# Reading a minibinder interface on a Streptomyces phosphoribosyltransferase

A methionine sits on a helix of our target, a phosphoribosyltransferase from Streptomyces, offering a flexible, nonpolar side chain beside a loop of mostly small residues. A 91-residue minibinder lays its second helix across this site.

Target sequence: MRFHNRRQAGRELAERLLERMGGDDLAQAVVLALPRGGVPIAAEVARALRVSLDVLVVRTIGVPGAPEVGIGAIADDEPPLFDSVGLAAMHLDEHKLGSEIAGERAALYRSEGFYRAGRPAPHVAGRTVVLVDDGSSVGITARAALRHLRRQGPAYLVLAVPVCSRDTARALRGDVDALVCLDQPAHRMPMGEHYAEFEQITDQEIQEALRQPHPA

Starting binder: GFEDYLKRAYGPDNPAVILKVAIYAVYIFRQYFPGDDAKEEMKEFLDALEKHGEQITALFLPDGSFAPGVTQEDVEEKFTEKMEEFAEEQQ

Folding the sequences together gives this model.
Amino acid sequence: MRFHNRRQAGRELAERLLERMGGDDLAQAVVLALPRGGVPIAAEVARALRVSLDVLVVRTIGVPGAPEVGIGAIADDEPPLFDSVGLAAMHLDEHKLGSEIAGERAALYRSEGFYRAGRPAPHVAGRTVVLVDDGSSVGITARAALRHLRRQGPAYLVLAVPVCSRDTARALRGDVDALVCLDQPAHRMPMGEHYAEFEQITDQEIQEALRQPHPA
Amino acid sequence: GFEDYLKRAYGPDNPAVILKVAIYAVYIFRQYFPGDDAKEEMKEFLDALEKHGEQITALFLPDGSFAPGVTQEDVEEKFTEKMEEFAEEQQ
């Protein structure tokens, strides 16, 4: 067991970010959480850096016979991103995933509307962007998020997570300017092995976290 | 190959279980070989699973659901065990 909970991991992650990048480079950063598990971590990071917190909603597209297995992801209005090697190996065609894609797109819009609650979308162009997750979404979901953010023209794009396997970090290297993590096991493990307390995070808790002001 | 083995084990008209087995094999394989150019290794891994066919088919019913008493964790553990054996042989 490595971290007591997500919030403790978030405090440690903020310290590591400051060590790696310095306070001046982070002073005007945008901290974005991948819901749901990324939110309590990102809240601690944003608090420590004294910057704004927001979310980036990304939905995973599951395989129809095993929806827990993610084969693609959707961010914002972007076309879906797929693991084309995995699709080919499963003898699946993304054109045959139309109902799964449509369902996840609808869920994305509902979640974004709920979390946004009338607040303007964060402005990322020309800024340092710190995308935060708890380690559970660092595959295709994080890749979709990072590529979407890259298209918006940030000055510097960081993925910050308490845990990321070495294989996953290697696969994401081309999608980030920096990867900051506290623990890099050789292979991916269940998140419960990384966190002593790993409670479900509700949509209401996320919305509440986004309403809390941070020091300027 | 392994697909033909599954067709003989479950019967020719049970595509749901054949798909489910392939999904889990690919899912576990991609954790060890996440690169875009691992197609040959994936084919070799799938072919290697035939040697363990009875252990694999014991995990699933013909409709693609898990066999009685089998959890998702049991399935993932079995495929992970075989993936680790395969990965060591690739050294």
């Amino acid at each position: 067991m490595r971290f007591h909970n997500r919030r403790q991991a978030g405090r440690e992650l903020a310290e590591r970010l400051l060590e790696r990048m310095g306070g001046d480079d982070l002073a005007q950063a945008v901290v974005l959480a991948l819901p749901r598990g990324g939110v309590p971590i990102a809240a601690e990071v944003a608090r420590a850096l004294r910057v704004s917190l927001d979310v980036l909603v990304v939905r995973t597209i599951g395989v129809p016979g095993a929806p827990e297995v993610g084969i693609g992801a959707i961010a914002d209005d972007e076309p879906p991103l797929f693991d084309s090697v995995g699709l080919a190996a499963m003898h699946l065609d993304e054109h045959k995933l139309g109902s799964e894609i449509a369902g996840e797109r609808a869920a994305l819009y509902r979640s974004e509307g709920f979390y946004r609650a009338g607040r303007p979308a964060p402005h990322v162009a020309g800024r340092t962007v710190v995308l935060v997750d708890d380690g559970s979404s660092v595959g295709i979901t994080a890749r979709a998020a990072l590529r979407h953010l890259r298209r918006q023209g940030p000055a510097y794009l960081v993925l910050a997570v308490p845990v990321c396997s070495r294989d996953t970090a290697r696969a994401l290297r081309g999608d980030v300017d920096a990867l900051v993590c506290l623990d890099q096991p050789a292979h991916r493990m269940p998140m419960g092995e990384h966190y002593a307390e790993f409670e479900q995070i509700t949509d209401q808790e996320i919305q509440e976290a986004l309403r809390q002001p941070h020091p300027a | 190959g392994f697909e033909d083995y599954l067709k003989r084990a479950y019967g020719p008209d049970n595509p749901a279980v054949i798909l489910k087995v392939a999904i889990y094999a690919v899912y576990i394989f991609r954790q060890y070989f996440p690169g875009d150019d691992a197609k040959e290794e994936m084919k070799e891994f799938l072919d290697a699973l035939e040697k363990h066919g009875e252990q694999i088919t014991a995990l699933f019913l013909p409709d693609g659901s898990f066999a009685p008493g089998v959890t998702q964790e049991d399935v993932e553990e079995k495929f992970t065990e075989k993936m680790e054996e395969f990965a060591e042989e690739q050294q």

All structures and binding effects described here are computed, not measured at the bench. Each trial makes one or two swaps in the baseline, the best binder so far.

## Trial 1

Binder Glu3, in helix 1, only grazes target His91. Does glycine in place of Glu3 make the association less stable?

Result: No, predicted stability is about the same. Gly3 has no steady contact, and some packing shifts elsewhere. The glutamate appears dispensable, but a tie leaves the baseline unchanged.

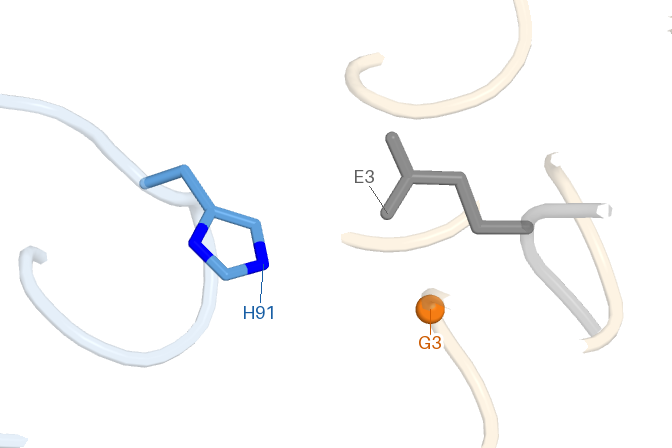
Glycine in place of Glu3 near target His91, with the old side chain gray, the new residue orange and the target blue. Dashes in these pictures mark polar contacts in a single prediction; some don't hold up in repeat predictions, and the text doesn't count them.

## Trial 2

Binder Lys20, in helix 2, brushes target Gly65 and Ala66. Does tyrosine in place of Lys20 make a weaker or stronger partner?

Result: Much weaker, the prediction suggests. No reliable bound arrangement emerges. A rigid ring may not fit beside a loop that a flexible lysine can bend away from.

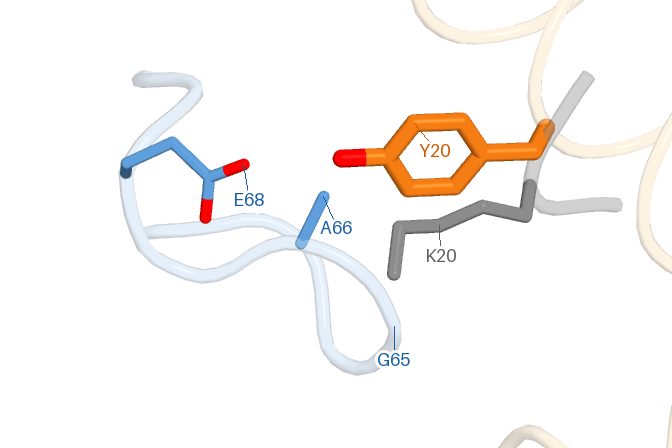
Tyrosine in place of Lys20, laid onto the earlier design's pose beside target Gly65, Ala66 and Glu68.

## Trial 3

Binder Tyr27, in helix 2, rests against target Val69. Would you judge that methionine in place of Tyr27 makes a better or worse binder?

Result: A far better binder, as modelled, and the new baseline. Met27 still meets Val69, while binder Leu19 and Ala22 gain contact with target Met90, and binder Glu3 with target His91. Some contacts go, including the hydrogen bond from binder Tyr24 to target Glu68. The slimmer side chain probably lets the helix settle toward Met90.

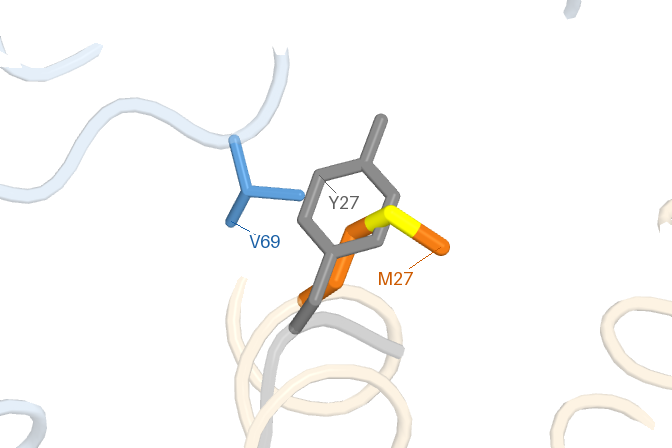
Methionine in place of Tyr27, beside target Val69.

## Trial 4

Binder Gln31, in helix 2, leans on target Arg188. With glutamate in place of Gln31, is the binder at least as good as the baseline?

Result: Yes, it is predicted to match the baseline, which stays. Glu31 only skims target Asp167, His187 and Arg188. No salt bridge forms, which may be why the added charge brings nothing.

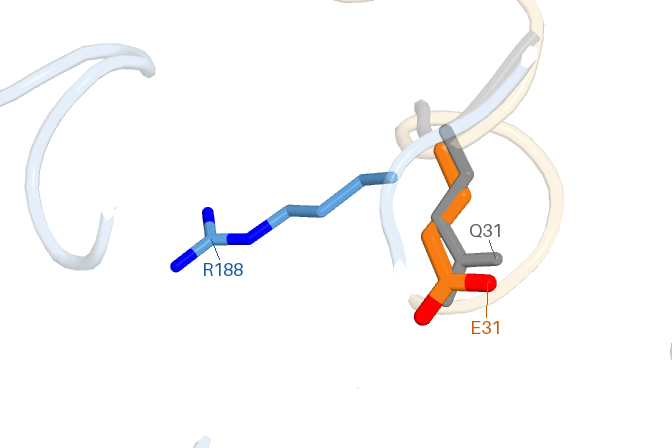
Glutamate in place of Gln31, beside target Arg188.

## Trial 5

In this baseline, binder Glu3 both touches and hydrogen-bonds to target His91. Does alanine in place of Glu3 improve, impair or maintain binding?

Result: It is expected to maintain binding and is not kept. Ala3 still touches His91, though binder Lys39 leaves target Val85. The hydrogen bond seems to contribute little.

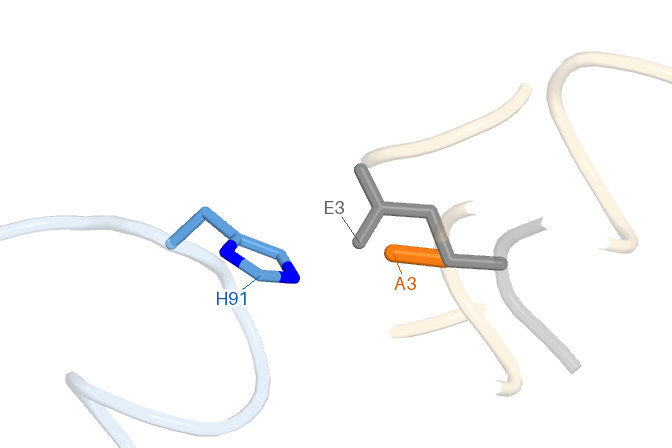
Alanine in place of Glu3, beside target His91.

## Trial 6

Binder Glu3 bonds to target His91, and binder Met42, in helix 3, lies against target Val85 and Ala89. Do serine in place of Glu3 and tryptophan in place of Met42 make the association less stable?

Result: Yes, far less stable in the prediction, with no dependable pose. Position 3 has tolerated small residues, so suspicion falls on the bulky tryptophan, although the paired swaps cannot be separated.

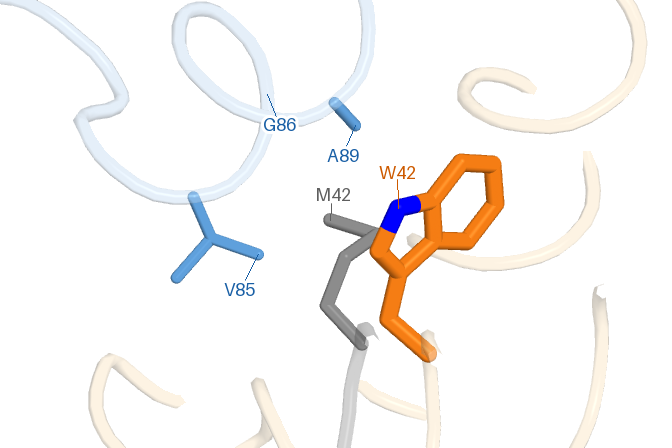
Tryptophan in place of Met42, near target Val85, Gly86 and Ala89.

## Trial 7

In helix 2, binder Ala22 touches target Met90, and binder Gln31 touches target Arg188. Do leucine in place of Ala22 and aspartate in place of Gln31 make a weaker or stronger partner?

Result: Stronger, by prediction, and both swaps enter the baseline. Leu22 offers Met90 a larger nonpolar surface. Asp31 keeps the Arg188 contact and adds a backbone-to-backbone hydrogen bond, while binder Lys39 slips from target Val85. Either swap, or both, could explain the gain.

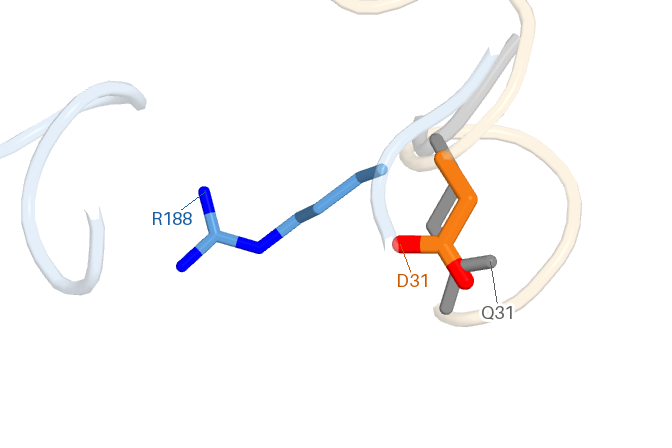
Aspartate in place of Gln31, beside target Arg188.

## Trial 8

Binder Val26, in helix 2, sits against target Gly86 and Met90, while binder Lys39, in helix 3, grazes target Val85. Do glutamate in place of Val26 and isoleucine in place of Lys39 give a better or worse binder?

Result: A far worse binder is predicted, with no trustworthy placement on the target. Burying a charge against Met90 is a plausible cause, but the isoleucine may contribute.

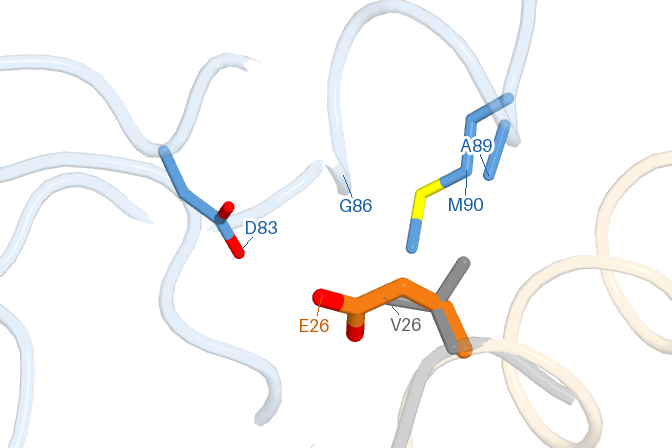
Glutamate in place of Val26, near target Asp83, Gly86, Ala89 and Met90.

## Trial 9

Binder Glu3 still hydrogen-bonds to target His91. Does glutamine in place of Glu3 clear the bar set by the baseline?

Result: Yes, its computed binding matches the baseline without displacing it. Gln3 preserves both the bond and the packing, suggesting that His91 needs no negatively charged partner.

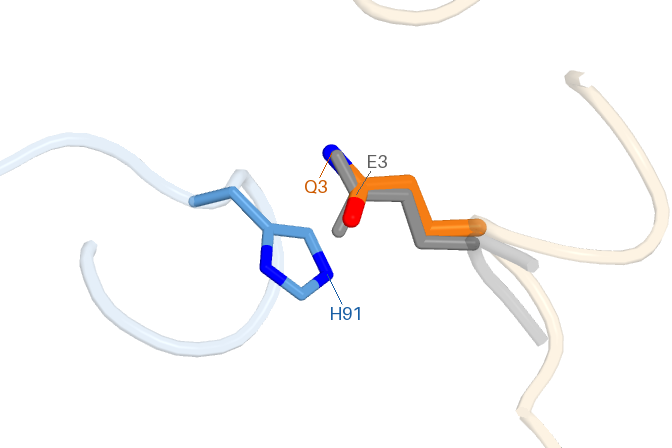
Glutamine in place of Glu3, beside target His91.

## Trial 10

Binder Tyr32, late in helix 2, rests on target His187. Would you estimate that aspartate in place of Tyr32 improves, impairs or maintains binding?

Result: It is predicted to impair binding severely, leaving no convincing pose. Aspartate lacks the ring's broad packing surface, and its charge may be unwelcome near target Asp167.

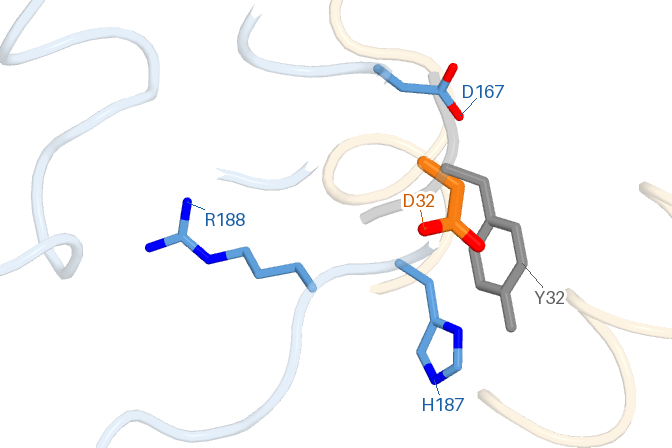
Aspartate in place of Tyr32, near target Asp167, His187 and Arg188.

## Trial 11

Return to binder Glu3 and its hydrogen bond with target His91. Does leucine in place of Glu3 destabilize the association?

Result: Yes, modelled stability drops sharply. Leu3 touches His91 without the hydrogen bond, but so does alanine, which is tolerated. The contacts do not explain this loss.

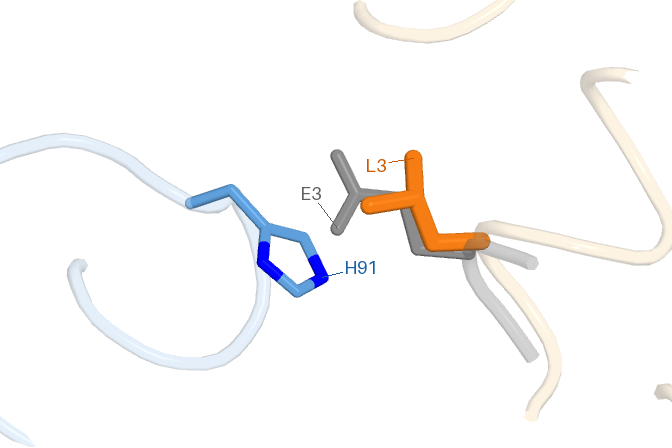
Leucine in place of Glu3, beside target His91.

## Trial 12

Binder Met42 covers target Val85 and Ala89. Is the variant with arginine in place of Met42 a weaker or stronger partner?

Result: Far weaker, according to the prediction, and its position on the target is uncertain. These nonpolar neighbors probably cannot compensate a charged group for the water it would shed.

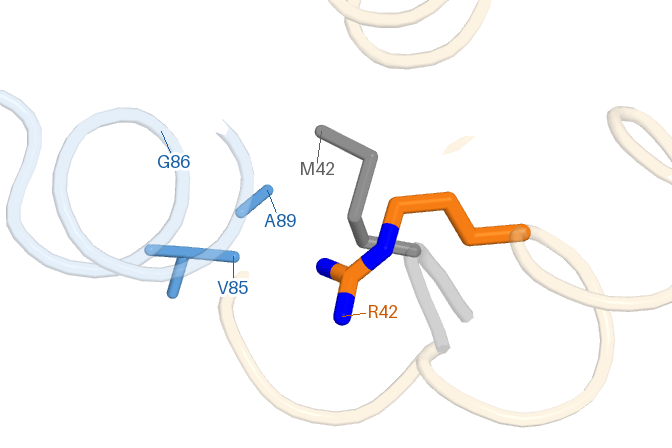
Arginine in place of Met42, near target Val85, Gly86 and Ala89.

## Trial 13

Binder Leu19, in helix 2, nestles against target Met90. Does histidine in place of Leu19 turn this into a better or worse binder?

Result: A much worse binder, as computed. His19 meets target Leu92 instead. Binder Leu22 also loses Met90 and binder Glu3 loses packing with target His91, although binder Arg30 gains target Val85. The polar ring seems to disrupt the nonpolar cluster around Met90.

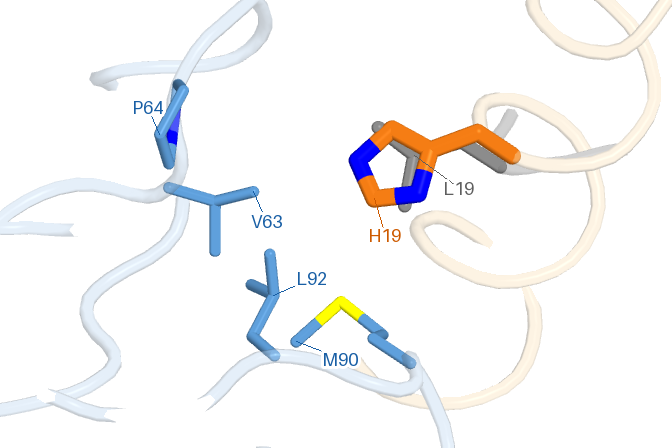
Histidine in place of Leu19, among target Val63, Pro64, Met90 and Leu92.

## Trial 14

Binder Lys82, in helix 4, makes no lasting contact with the target. Does histidine in place of Lys82 at least equal the baseline?

Result: No, predicted binding falls short. His82 also stays clear of the target, yet binder Leu22 loses target Met90 and binder Arg30 gains target Val85. No direct contact explains the decline, which may arise through the binder's own fold.

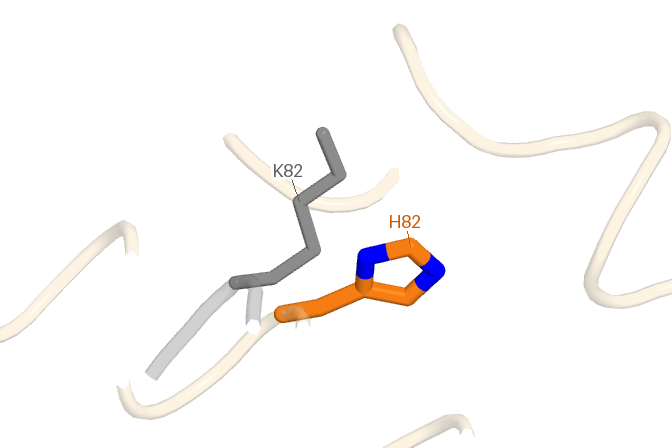
Histidine in place of Lys82, with no target residue close enough to draw.

## Trial 15

Binder Gly35, in a loop, lightly touches target Arg143 and Ala171. Does phenylalanine in place of Gly35 improve, impair or maintain binding?

Result: It maintains predicted binding, so the baseline stands. The ring reaches target Asp167, Arg170 and Ala171, but this largely charged patch may offer little reward for nonpolar bulk.

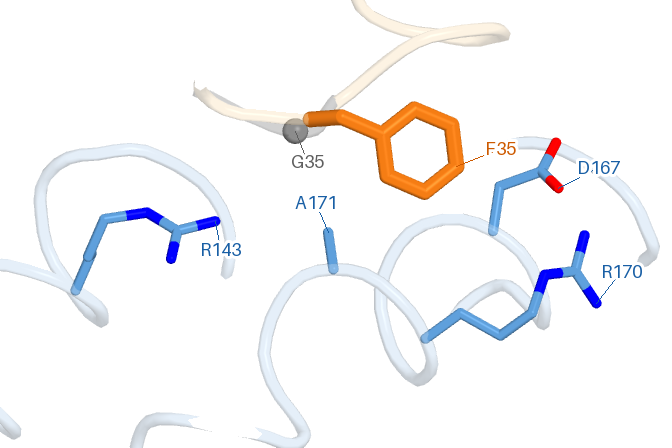
Phenylalanine in place of Gly35, near target Arg143, Asp167, Arg170 and Ala171.

## Trial 16

In helix 2, binder Arg30 forms a salt bridge with target Asp83, and binder Asp31 shares a backbone hydrogen bond with target Arg188. Do tryptophan in place of Arg30 and glutamine in place of Asp31 make the association less stable?

Result: Yes, the predicted loss is large. Trp30 contacts target Gly70, Ile71 and Asp83, hydrogen-bonding to the last, but the salt bridge is gone. Gln31 touches Arg188 without the backbone bond. Either loss, or the ring's bulk, could be responsible.

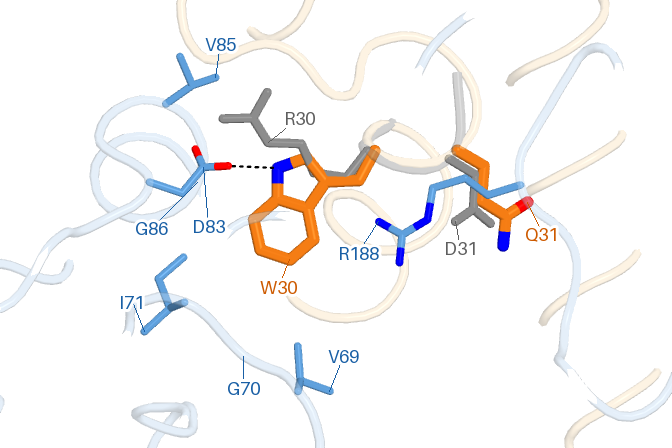
Tryptophan in place of Arg30 and glutamine in place of Asp31, with target residues including Gly70, Ile71, Asp83 and Arg188.

## Trial 17

Binder Ile23, in helix 2, presses against target Val63 and Val69. Does alanine in place of Ile23 make a weaker or stronger partner?

Result: Stronger, the prediction indicates, and the swap is kept. Ala23 still touches both valines. Binder Leu19 now reaches target Val63 and Pro64, and binder Tyr24 regains its hydrogen bond to target Glu68, though binder Asp36 loses a salt bridge with target Arg147. Less bulk probably lets the helix approach the target loop more closely.

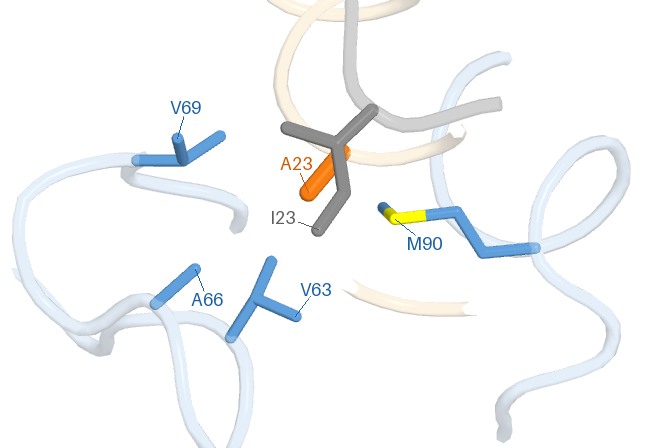
Alanine in place of Ile23, among target Val63, Ala66, Val69 and Met90.

## Trial 18

In this baseline, binder Lys39 lies against target Val85. Does glutamate in place of Lys39 make a better or worse binder?

Result: Neither; predicted binding stays comparable, and lysine remains. Glu39 keeps the Val85 contact, while binder Arg30 loses it. Position 39 probably packs through its side-chain carbons, whichever charge they carry.

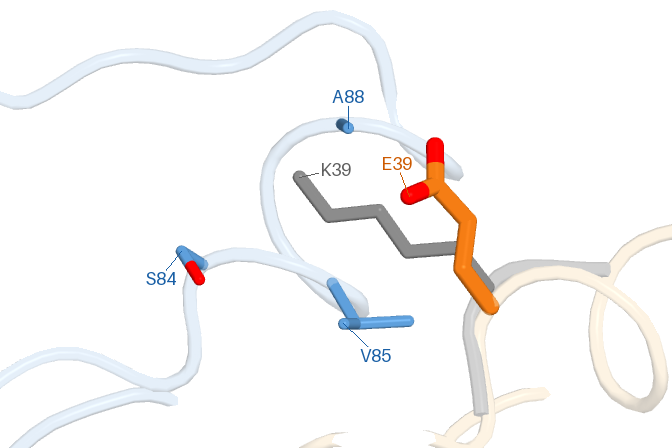
Glutamate in place of Lys39, near target Ser84, Val85 and Ala88.

## What this target wants

The best design overall carries Leu22, Ala23, Met27 and Asp31. It is predicted to bind far better than the start, with a confidently modelled interface.

Final binder: GFEDYLKRAYGPDNPAVILKVLAYAVMIFRDYFPGDDAKEEMKEFLDALEKHGEQITALFLPDGSFAPGVTQEDVEEKFTEKMEEFAEEQQ

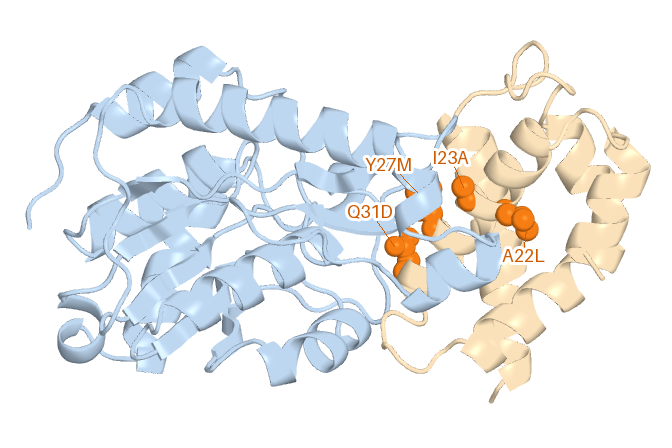
The final complex, with the target pale blue, the binder pale orange and side chains that differ from the start as orange spheres.

The predictions favor a nonpolar face on binder helix 2, with Leu19, Leu22 and Val26 gathered around target Met90. Against the target loop bearing Val63 and Val69, they prefer modest bulk: a small alanine at binder position 23 and a flexible methionine at 27. From helix 3, binder Met42 supplies nonpolar cover for target Val85 and Ala89.

Around this core, the favored design sets binder Tyr32's ring against target His187, pairs binder Arg30 with target Asp83, and places binder Asp31 beside target Arg188. Support for the choices at binder positions 22, 26, 30 and 31 rests on paired swaps, so hold it more loosely.

Binder positions 3, 35 and 39 allow some variety, although leucine at 3 fares badly, and even the remote position 82 can matter. Above all, the predictions favor keeping charged or polar groups out of the nonpolar contacts at 19 and 42, retaining the ring at 32, and avoiding a bulky tyrosine at 20 or 27.